Student: What surface of the target does this antibody Fv cover?

Tutor: It covers a mostly helical face, with adjoining loops, of an excisionase family DNA binding protein from Treponema. All structures and binding effects here are computed, not measured.

Student: The target sequence is: MAEEKSEIFDEILTTAEAAKYLKLSEQVVRRLDIPKMREGQIVRYRKKDLEAWVEARMQTVPEESPEA

The starting Fv is: VH: QVQLVQSGAEVRKPGASVTVSCKTSGYTFTRYAIVWVRQAPGQGLEWMGVITAKRGYTYFAQKFKGRVTLTRDTSTSTVFMELSSLRSDDTAIYYCARVGHTGGDPHGGVYFDFWGQGTLVTVSS VL: DIVMTQSPLSLPVTPGEAASISCRSSQSVEYVPDVHPLDWYLQKPGQSPQLLIYLASRRYTGVPHRFSGSGSGTEFTLKISRVEAEDVGVYYCMQSFSGYTFGQGTKVEIK

The predicted pose of the binder on its target:
């Protein structure tokens, strides 16, 4: 299993959690070129890799998203 | 005016490394990622990797993983691409380009709106 | 690994006539309904590429209206309504759904 530095494992996401974070379907997320941690059929994502993907595609700051 | 100005042409032998710089001006450096794209003689365009300017996150085309290092210096608004273990088929023009984006969320897509002038890297035995 | 296939690869045209270039992706490039991160670039002889169209159909700032893009899913088209001499060069489509892959290019030339 991949080594994690976090004591609470809050840096590791399931595909469902990654999809919610990216606001994309799980099927789309699986097709993205984001690094995947695989154990058999189980796939996990490091949050920093999701953040990297978002930062490369993020709209220009300073658009803030007010709370809905 | 947005500009990306690249360092000059390089000649290297196989097995060496090369670093190409891309100095940006005319926009807020930390708001945009930089992509590197190369073009071998008489061939098409091929992306290599991307670096985000704010936090320096990088990711690479699978073909180039392990050979390409991208860094940036926010104080000079400059990005650097190092390609190691050079081979003769790495002879190409290397471009940097600014990664633009279209909306408030990550699925708005990107486009490369400003490009450097290109840097010829020749690898010859 | 999304492969982009352009046709034709060479397109001689008479000035003033229309030109049409197609680009096909090996997989859908649709993120969400009606959002297709598919660009078109022109590389004029001896120059760096320049952006023409993004999101399949949106014209980048300063691009003449004779350029238009359309398509969805896996099939995309760039049209030039009246080709001018300055439109000579190689046209590339590029997808940014997963990684950034370019088509092989379509060389447009006069006559």
């Amino acid at each position: 299993m991949a080594e994690e530095k976090s004591e609470i494992f809050d840096e590791i996401l399931t595909t469902a959690e990654a999809a919610k974070y990216l606001k994309l379907s799980e099927q789309v997320v699986r097709r993205l070129d984001i690094p995947k941690m695989r154990e058999g059929q189980i796939v996990r994502y490091r949050k920093k890799d999701l953040e990297a993907w978002v930062e490369a595609r993020m709209q220009t700051v300073p658009e803030e998203s007010p709370e809905a | 005016q947005v500009q990306l100005v690249q360092s000059g042409a390089e000649v290297r032998k196989p097995g060496a490394s090369v670093t190409v710089s891309c100095k940006t001006s005319g926009y807020t450096f930390t708001r945009y990622a930089i992509v590197w794209v190369r073009q071998a003689p008489g061939q098409g365009l091929e992306w290599m990797g991307v670096i985000t300017a704010k936090r320096g996150y990088t990711y690479f085309a699978q073909k180039f993983k392990g050979r390409v290092t991208l860094t940036r210096d926010t104080s000079t608004s400059t990005v650097f691409m190092e390609l190691s273990s050079l081979r003769s088929d790495d002879t190409a023009i290397y471009y940097c380009a600014r990664v633009g984006h279209t909306g408030g969320d990550p699925h708005g897509g990107v486009y490369f709106d400003f490009w450097g002038q290109g840097t010829l890297v020749t690898v010859s035995s | 690994d999304i492969v982009m296939t352009q046709s034709p690869l060479s397109l001689p045209v008479t000035p003033g006539e229309a030109a049409s270039i197609s680009c096909r992706s090996s997989q859908s490039v649709e993120y969400v309904p009606d959002v297709h991160p598919l660009d078109w670039y022109l590389q004029k002889p001896g120059q760096s590429p320049q952006l023409l169209i993004y999101l399949a159909s949106r014209r980048y700032t300063g691009v003449p209206h004779r350029f238009s893009g359309s398509g969805s899913g896996t099939e995309f088209t760039l049209k030039i309504s009246r080709v001018e001499a300055e439109d000579v060069g190689v046209y590339y489509c590029m997808q940014s759904f997963s990684g950034y892959t370019f088509g092989q290019g379509t060389k447009v030339e006069i006559k």

Tutor: Numbering runs sequentially along each chain. Binder residues are marked VH or VL, and the rest are the target's.

Student: Take VH Gly104→Gln/VL Phe97→Lys first. Does predicted binding drop?

Tutor: Yes, it drops. VH Gly104 only grazes Gln59, but VL Phe97 rests against Val28, Arg31 and Leu32. The variant has no reliable pose. A positive charge may suit that greasy patch beside an arginine poorly, though either mutation could be responsible.

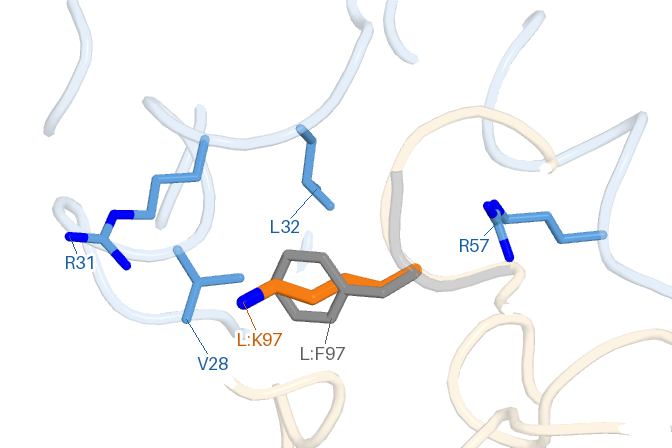
VL Phe97→Lys by Val28, Arg31 and Leu32, with the old side chain gray, the new orange and target residues blue. Each close-up shows one of several predicted models, with close polar atoms joined by dashes; the text follows the consensus of the predictions, so the two can differ.

Student: I only want mutations that improve binding. Does VH Pro106→Glu/VL Tyr31→Lys qualify?

Tutor: It doesn't; predicted binding goes down. Both original residues lie against Trp53, with VH Pro106 also touching Leu22 and VL Tyr31 hydrogen bonding to Arg57. The glutamate merely brushes Met58, and the lysine meets Leu24. Charges probably make poor cover for this hydrophobic surface.

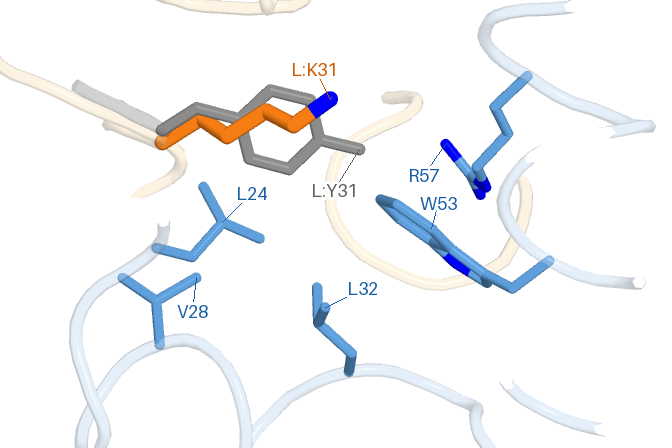
VL Tyr31→Lys near Leu24, Trp53 and Arg57.

Student: Does VL Phe97→Leu/Gly99→Ile show enhanced affinity over the parent sequence?

Tutor: No, predicted affinity is diminished. In the parent sequence, the ring covers its patch and the VL Gly99 backbone bonds to Asp33. The variant cannot be placed with confidence. A branched side chain may crowd the glycine's loop, but that is only an inference.

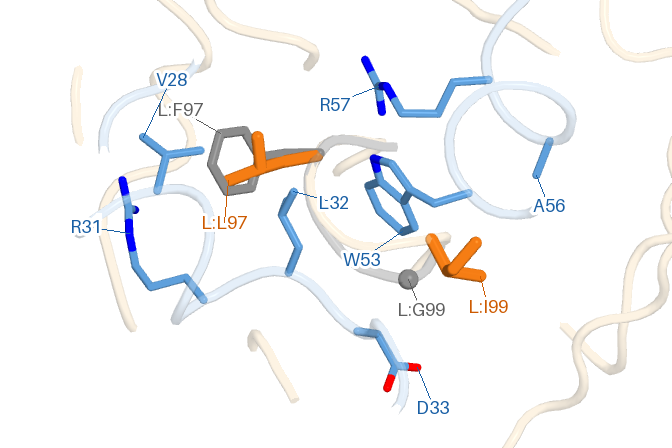
VL Phe97→Leu/Gly99→Ile near Val28, Arg31, Leu32 and Asp33.

Student: Can VH Arg31→Phe/VL Phe97→Asp be regarded as beneficial?

Tutor: No, it is predicted to be severely detrimental, and the pose is uncertain. VH Arg31 only skims Thr60 and Pro62, so I suspect the exchange of a well-packed ring for a small acid beside Val28 and Leu32.

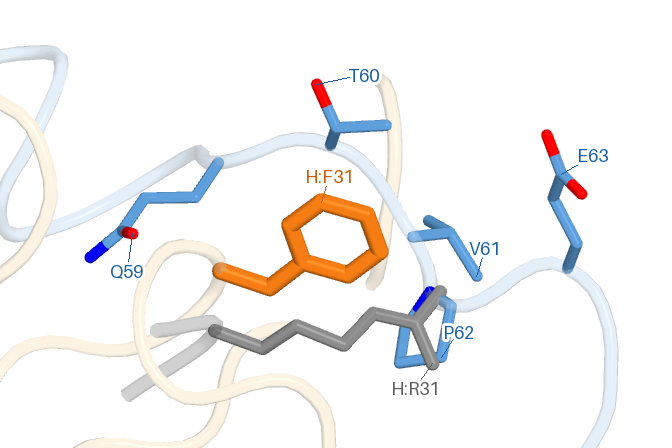
VH Arg31→Phe near Thr60 and Pro62.

Student: Is VH Gly104→Leu/VL Phe97→Tyr worth synthesizing for tighter binding?

Tutor: No, it is expected to bind worse. The tyrosine keeps the ring's packing and adds a hydrogen bond to Arg31, while the leucine finds no lasting partner in place of the glycine's light touch on Gln59. These contacts don't explain the loss.

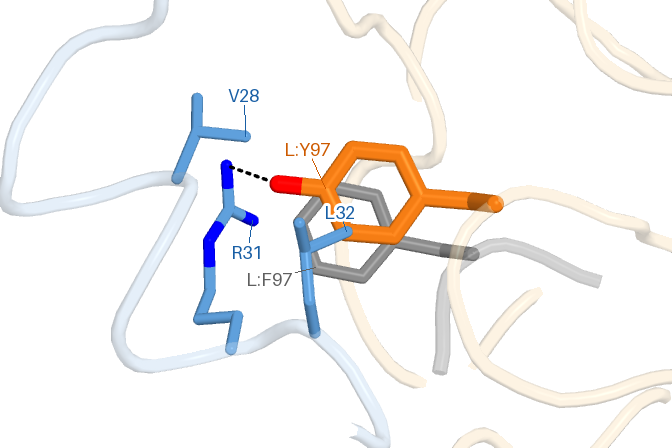
VL Phe97→Tyr against Val28, Arg31 and Leu32.

Student: Judge VL Tyr31→Phe/Phe97→Tyr: does binding fall?

Tutor: Yes, the prediction falls. VL Phe31 keeps Trp53 and spreads over Leu24, Val28 and Leu32, but cannot hydrogen bond to Arg57. VL Tyr97 bonds to Arg31 yet leaves Leu32. Both tyrosine variants at VL 97 lose, so its hydroxyl may not pay its way.

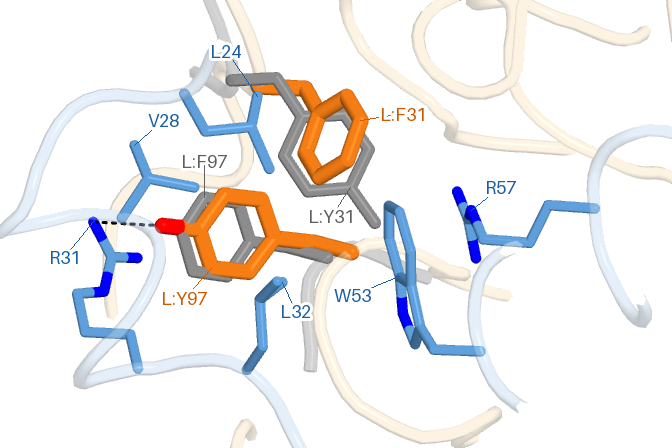
VL Tyr31→Phe/Phe97→Tyr among Leu24, Val28, Arg31, Leu32, Trp53 and Arg57.

Student: Does VH Tyr59→His/Asp105→Asn qualify as an improvement?

Tutor: It qualifies; predicted binding goes up, and this becomes the parent sequence. VH Tyr59 leans on Ala56, whereas the histidine hydrogen bonds to both the side chain and backbone of Asp33. VH 105 just shifts a faint contact from Arg57 to Met58. A donor for Asp33 is the likelier explanation, though neither mutation appears alone.

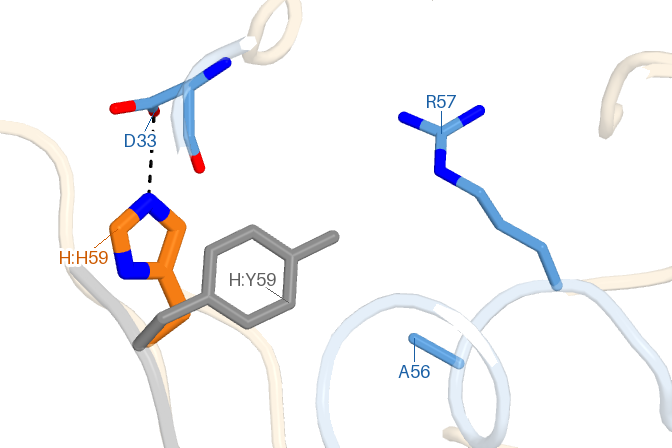
VH Tyr59→His near Asp33 and Ala56.

Student: Is affinity enhanced with VH Arg98→Asp/Gly103→Leu?

Tutor: No, computed affinity is diminished. VH 98 has no persistent target contact either way, and VH 103 goes from brushing Met58, Gln59 and Val61 to brushing only Gln59. VH Pro106 loses Trp53, which suggests a disturbed CDR-H3 loop.

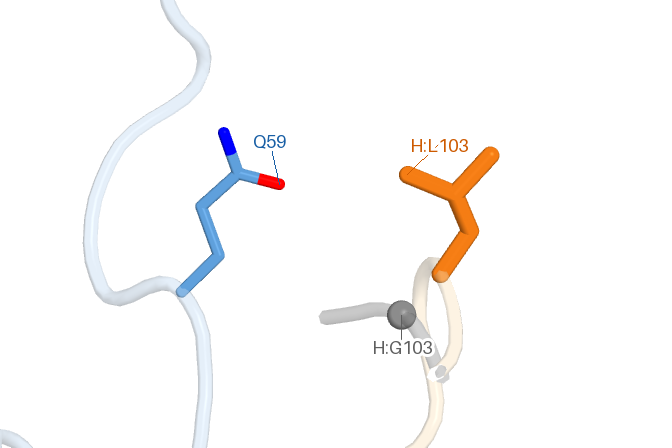
VH Gly103→Leu near Gln59, with the old binder laid onto the new pose.

Student: Would VH Tyr57→Leu/Val110→Lys benefit engagement of the target?

Tutor: No, it is predicted to be highly detrimental, with no dependable pose. VH Tyr57 normally lies along Ala52 and Glu55, and VH Val110 against Arg57. Removing the flat ring could hurt, as could putting lysine beside arginine.

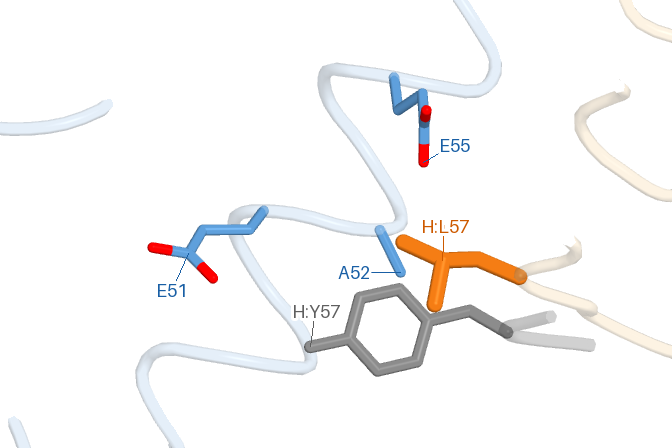
VH Tyr57→Leu near Glu51, Ala52 and Glu55.

Student: Is VH Thr52→Val/VL Ser98→Val worth making?

Tutor: No, it is expected to bind worse. Both valines still touch the target, but the hydrogen bonds from VH Thr52 to Glu55 and from VL Ser98 to the Arg31 and Asp33 backbone disappear. So does the VH Arg55 backbone bond to Glu55. New bonds to Glu51 and Leu22 apparently cannot compensate.

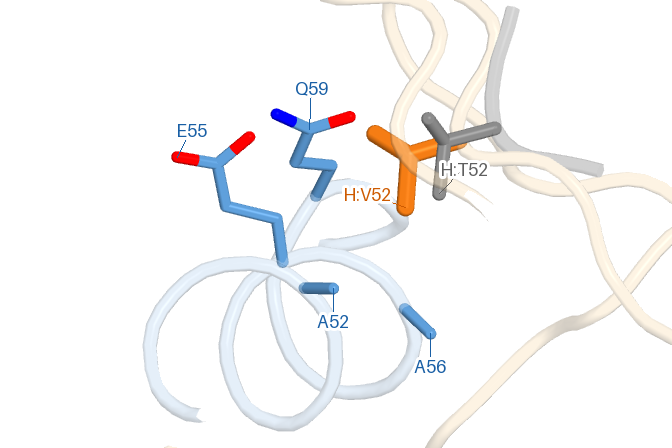
VH Thr52→Val beside Glu55 and Ala56.

Student: Does binding drop with VH Tyr111→Leu/VL Phe97→Asp?

Tutor: Yes, it drops steeply in the prediction, and no convincing pose emerges. VH Tyr111 has no regular target contact, though it may support its loop. Aspartate at VL 97 has now accompanied large losses with different partners, suggesting that the Val28 and Leu32 patch tolerates it badly.

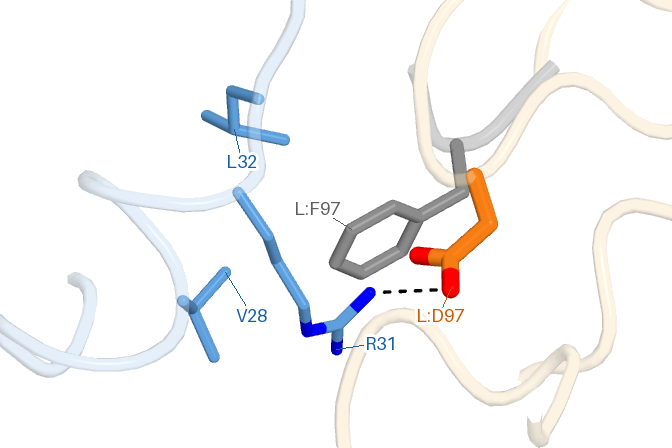
VL Phe97→Asp by Val28, Arg31 and Leu32.

Student: Does VH Lys54→Arg/His101→Val make the cut?

Tutor: It doesn't; predicted binding is flat, so the parent sequence stays. VH 54 moves from grazing Glu55 to resting on Thr60. The valine keeps the histidine's packing along Arg57, Met58 and Gln59 but loses its bonds to the backbone there. Added packing, including on Val61 and Gln59, may offset that.

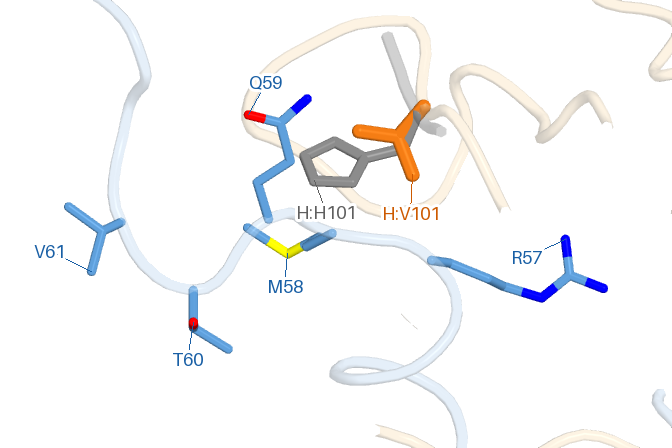
VH His101→Val along Arg57, Met58 and Gln59.

Student: Does VH Tyr32→His/VL Pro37→Leu enhance affinity?

Tutor: Yes, predicted affinity is enhanced, making this the parent sequence. VH 32 gives up a faint touch on Gln59, and VL 37 acquires one on Arg57. VL Tyr31 gains Leu24 but loses its bond to Arg57, while VH His107 leaves Leu24 and VL Ser98 leaves Leu32. The contacts don't account for the gain; the loops may settle differently.

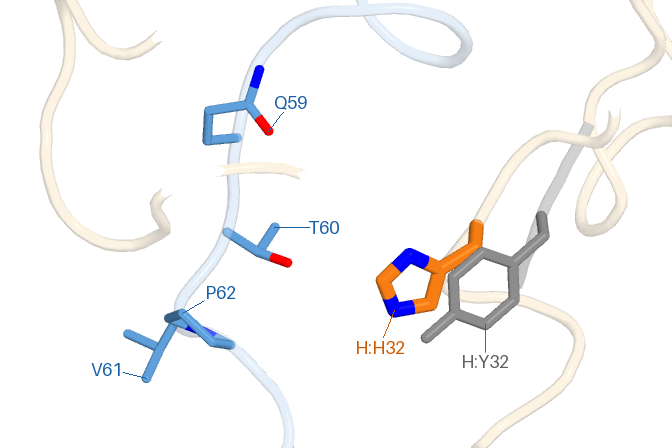
VH Tyr32→His near Gln59 and Thr60.

Student: Is VH Lys54→Trp/VL Ser28→Lys beneficial?

Tutor: No, it is predicted to be inconsequential. The tryptophan covers Glu55, Thr60 and Pro62, where lysine hardly reaches Glu55, but VL Phe97 loses Leu32. VL 28 bonds to Arg31 through its backbone, which presumably explains why that bond survives. More contact brings no clear advantage here.

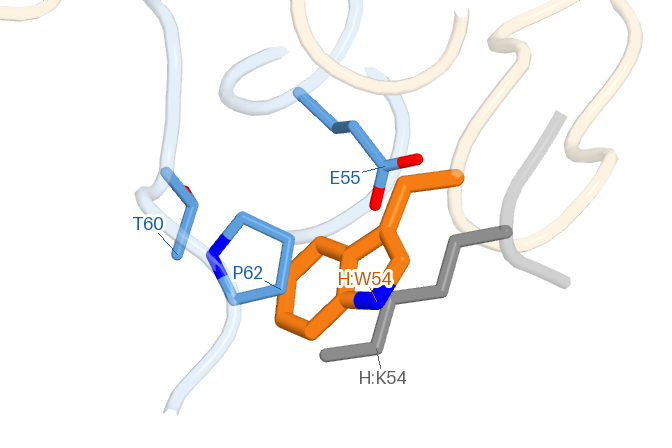
VH Lys54→Trp against Glu55, Thr60 and Pro62.

Student: Is VL Tyr31→Leu/Phe97→Leu worth synthesizing?

Tutor: Probably not; predicted binding looks unchanged. VL Leu31 keeps Leu24 and Trp53 but not Val28, and VL Leu97 keeps only Leu32. VL Ser98 loses its Asp33 bond, while VH His107 gains Leu24 and a bond to the Leu22 backbone. Smaller hydrophobic residues seem tolerable in this combination.

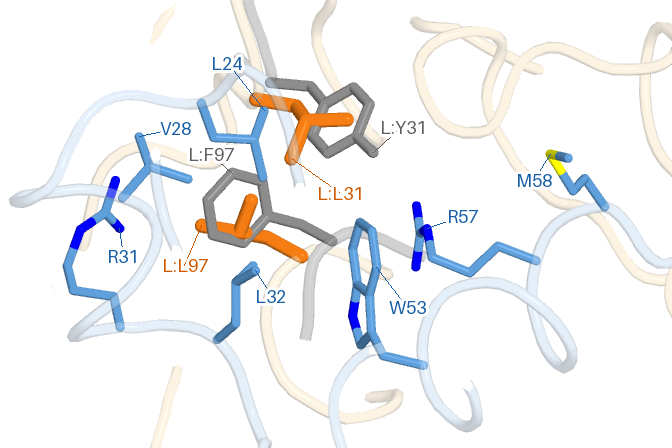
VL Tyr31→Leu/Phe97→Leu near Leu24, Val28, Leu32 and Trp53.

Student: Judge VH Thr52→Arg/Gly108→Tyr: does binding decline?

Tutor: Yes, predicted binding declines sharply. The arginine trades the threonine's hydrogen bond and Ala56 packing for a salt bridge to Glu55, but VH Tyr57 and the VH Arg55 backbone both lose their hold on that glutamate. The new tyrosine scarcely reaches Arg57, where glycine has no steady contact. Arginine may be too bulky for this site.

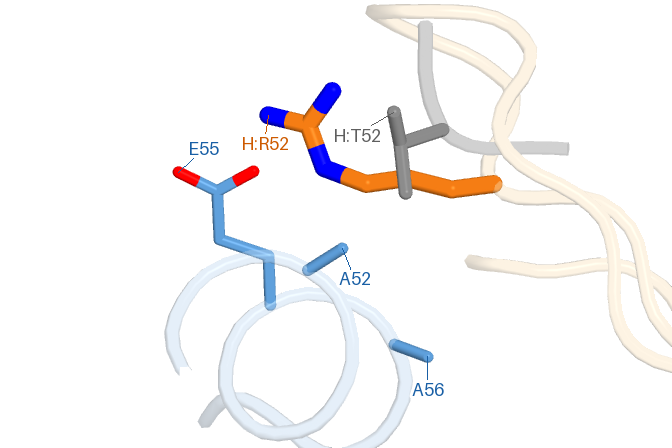
VH Thr52→Arg beside Ala52, Glu55 and Ala56.

Student: Does VH Thr52→Val/VL Phe97→Ile count as an improvement?

Tutor: It doesn't; computed binding goes far down. Valine packs like threonine but cannot hydrogen bond to Glu55, and VH Arg55 and VH Tyr57 also lose contacts there. Isoleucine only skims the phenylalanine's patch, and VL Gln27 loses its bond to Arg31. Two anchors appear to weaken together.

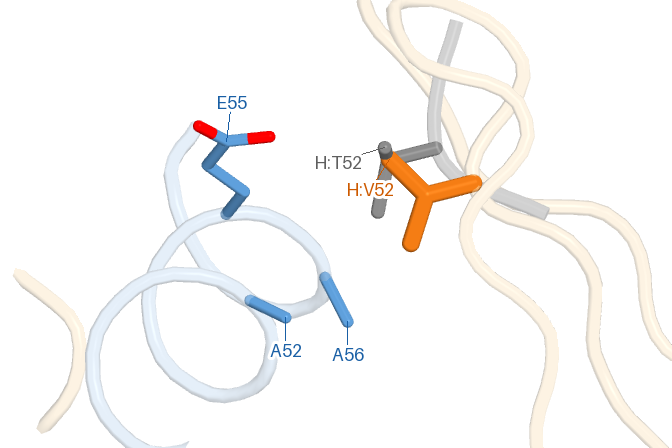
VH Thr52→Val near Ala52, Glu55 and Ala56.

Student: Does VH Lys54→Arg/VL Tyr31→Leu show enhanced affinity over the parent sequence?

Tutor: Yes, predicted affinity is enhanced, and both mutations are kept. The arginine turns a marginal contact with Glu55 into a salt bridge, and the leucine holds Leu24 and Trp53 while releasing Val28. VH His101 gains a bond to the Gln59 backbone, and VH Pro106 gains Val54 and Met58. Each mutation appears earlier in a neutral pair, so keeping VH His101 and VL Phe97 may matter.

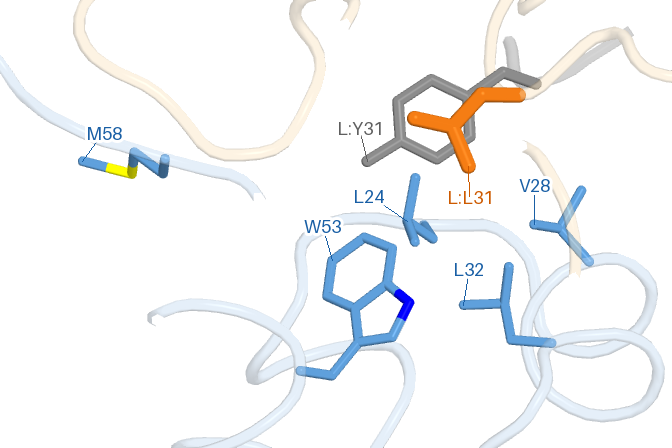
VL Tyr31→Leu against Leu24 and Trp53.

Student: Which design is best overall?

Tutor: That one, carrying VH Tyr32→His/Lys54→Arg/Tyr59→His/Asp105→Asn and VL Tyr31→Leu/Pro37→Leu. It is predicted to bind far better than the start, with moderate confidence in the interface.

Its sequence is: VH: QVQLVQSGAEVRKPGASVTVSCKTSGYTFTRHAIVWVRQAPGQGLEWMGVITARRGYTHFAQKFKGRVTLTRDTSTSTVFMELSSLRSDDTAIYYCARVGHTGGNPHGGVYFDFWGQGTLVTVSS VL: DIVMTQSPLSLPVTPGEAASISCRSSQSVELVPDVHLLDWYLQKPGQSPQLLIYLASRRYTGVPHRFSGSGSGTEFTLKISRVEAEDVGVYYCMQSFSGYTFGQGTKVEIK

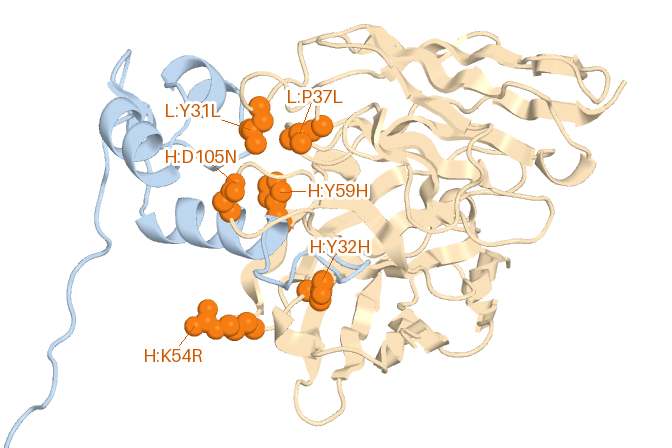
The final complex, with the target pale blue, the binder pale orange and side chains that differ from the start as orange spheres.

Student: So what does this target want from a binder?

Tutor: The predictions favor polar partners for its acids. Glu55 takes a small hydroxyl at VH Thr52, salt bridges from VH Arg54 and VH Arg55, and the ring of VH Tyr57. Asp33 takes VH His59, with VL Ser98 bonding to the backbone there.

They also favor nonpolar cover: VL Phe97 on Val28, Arg31 and Leu32, VL Leu31 on Leu24 and Trp53, VH Pro106 on Trp53, and VH Val110 against Arg57. VH His101 and VH His107 add bonds to the target's backbone.

Since the mutations come in pairs, individual blame is inferred. Still, the predictions argue against charges at those nonpolar positions, replacing the hydroxyls at VH 52 and VL 98, and enlarging the CDR-H3 glycines.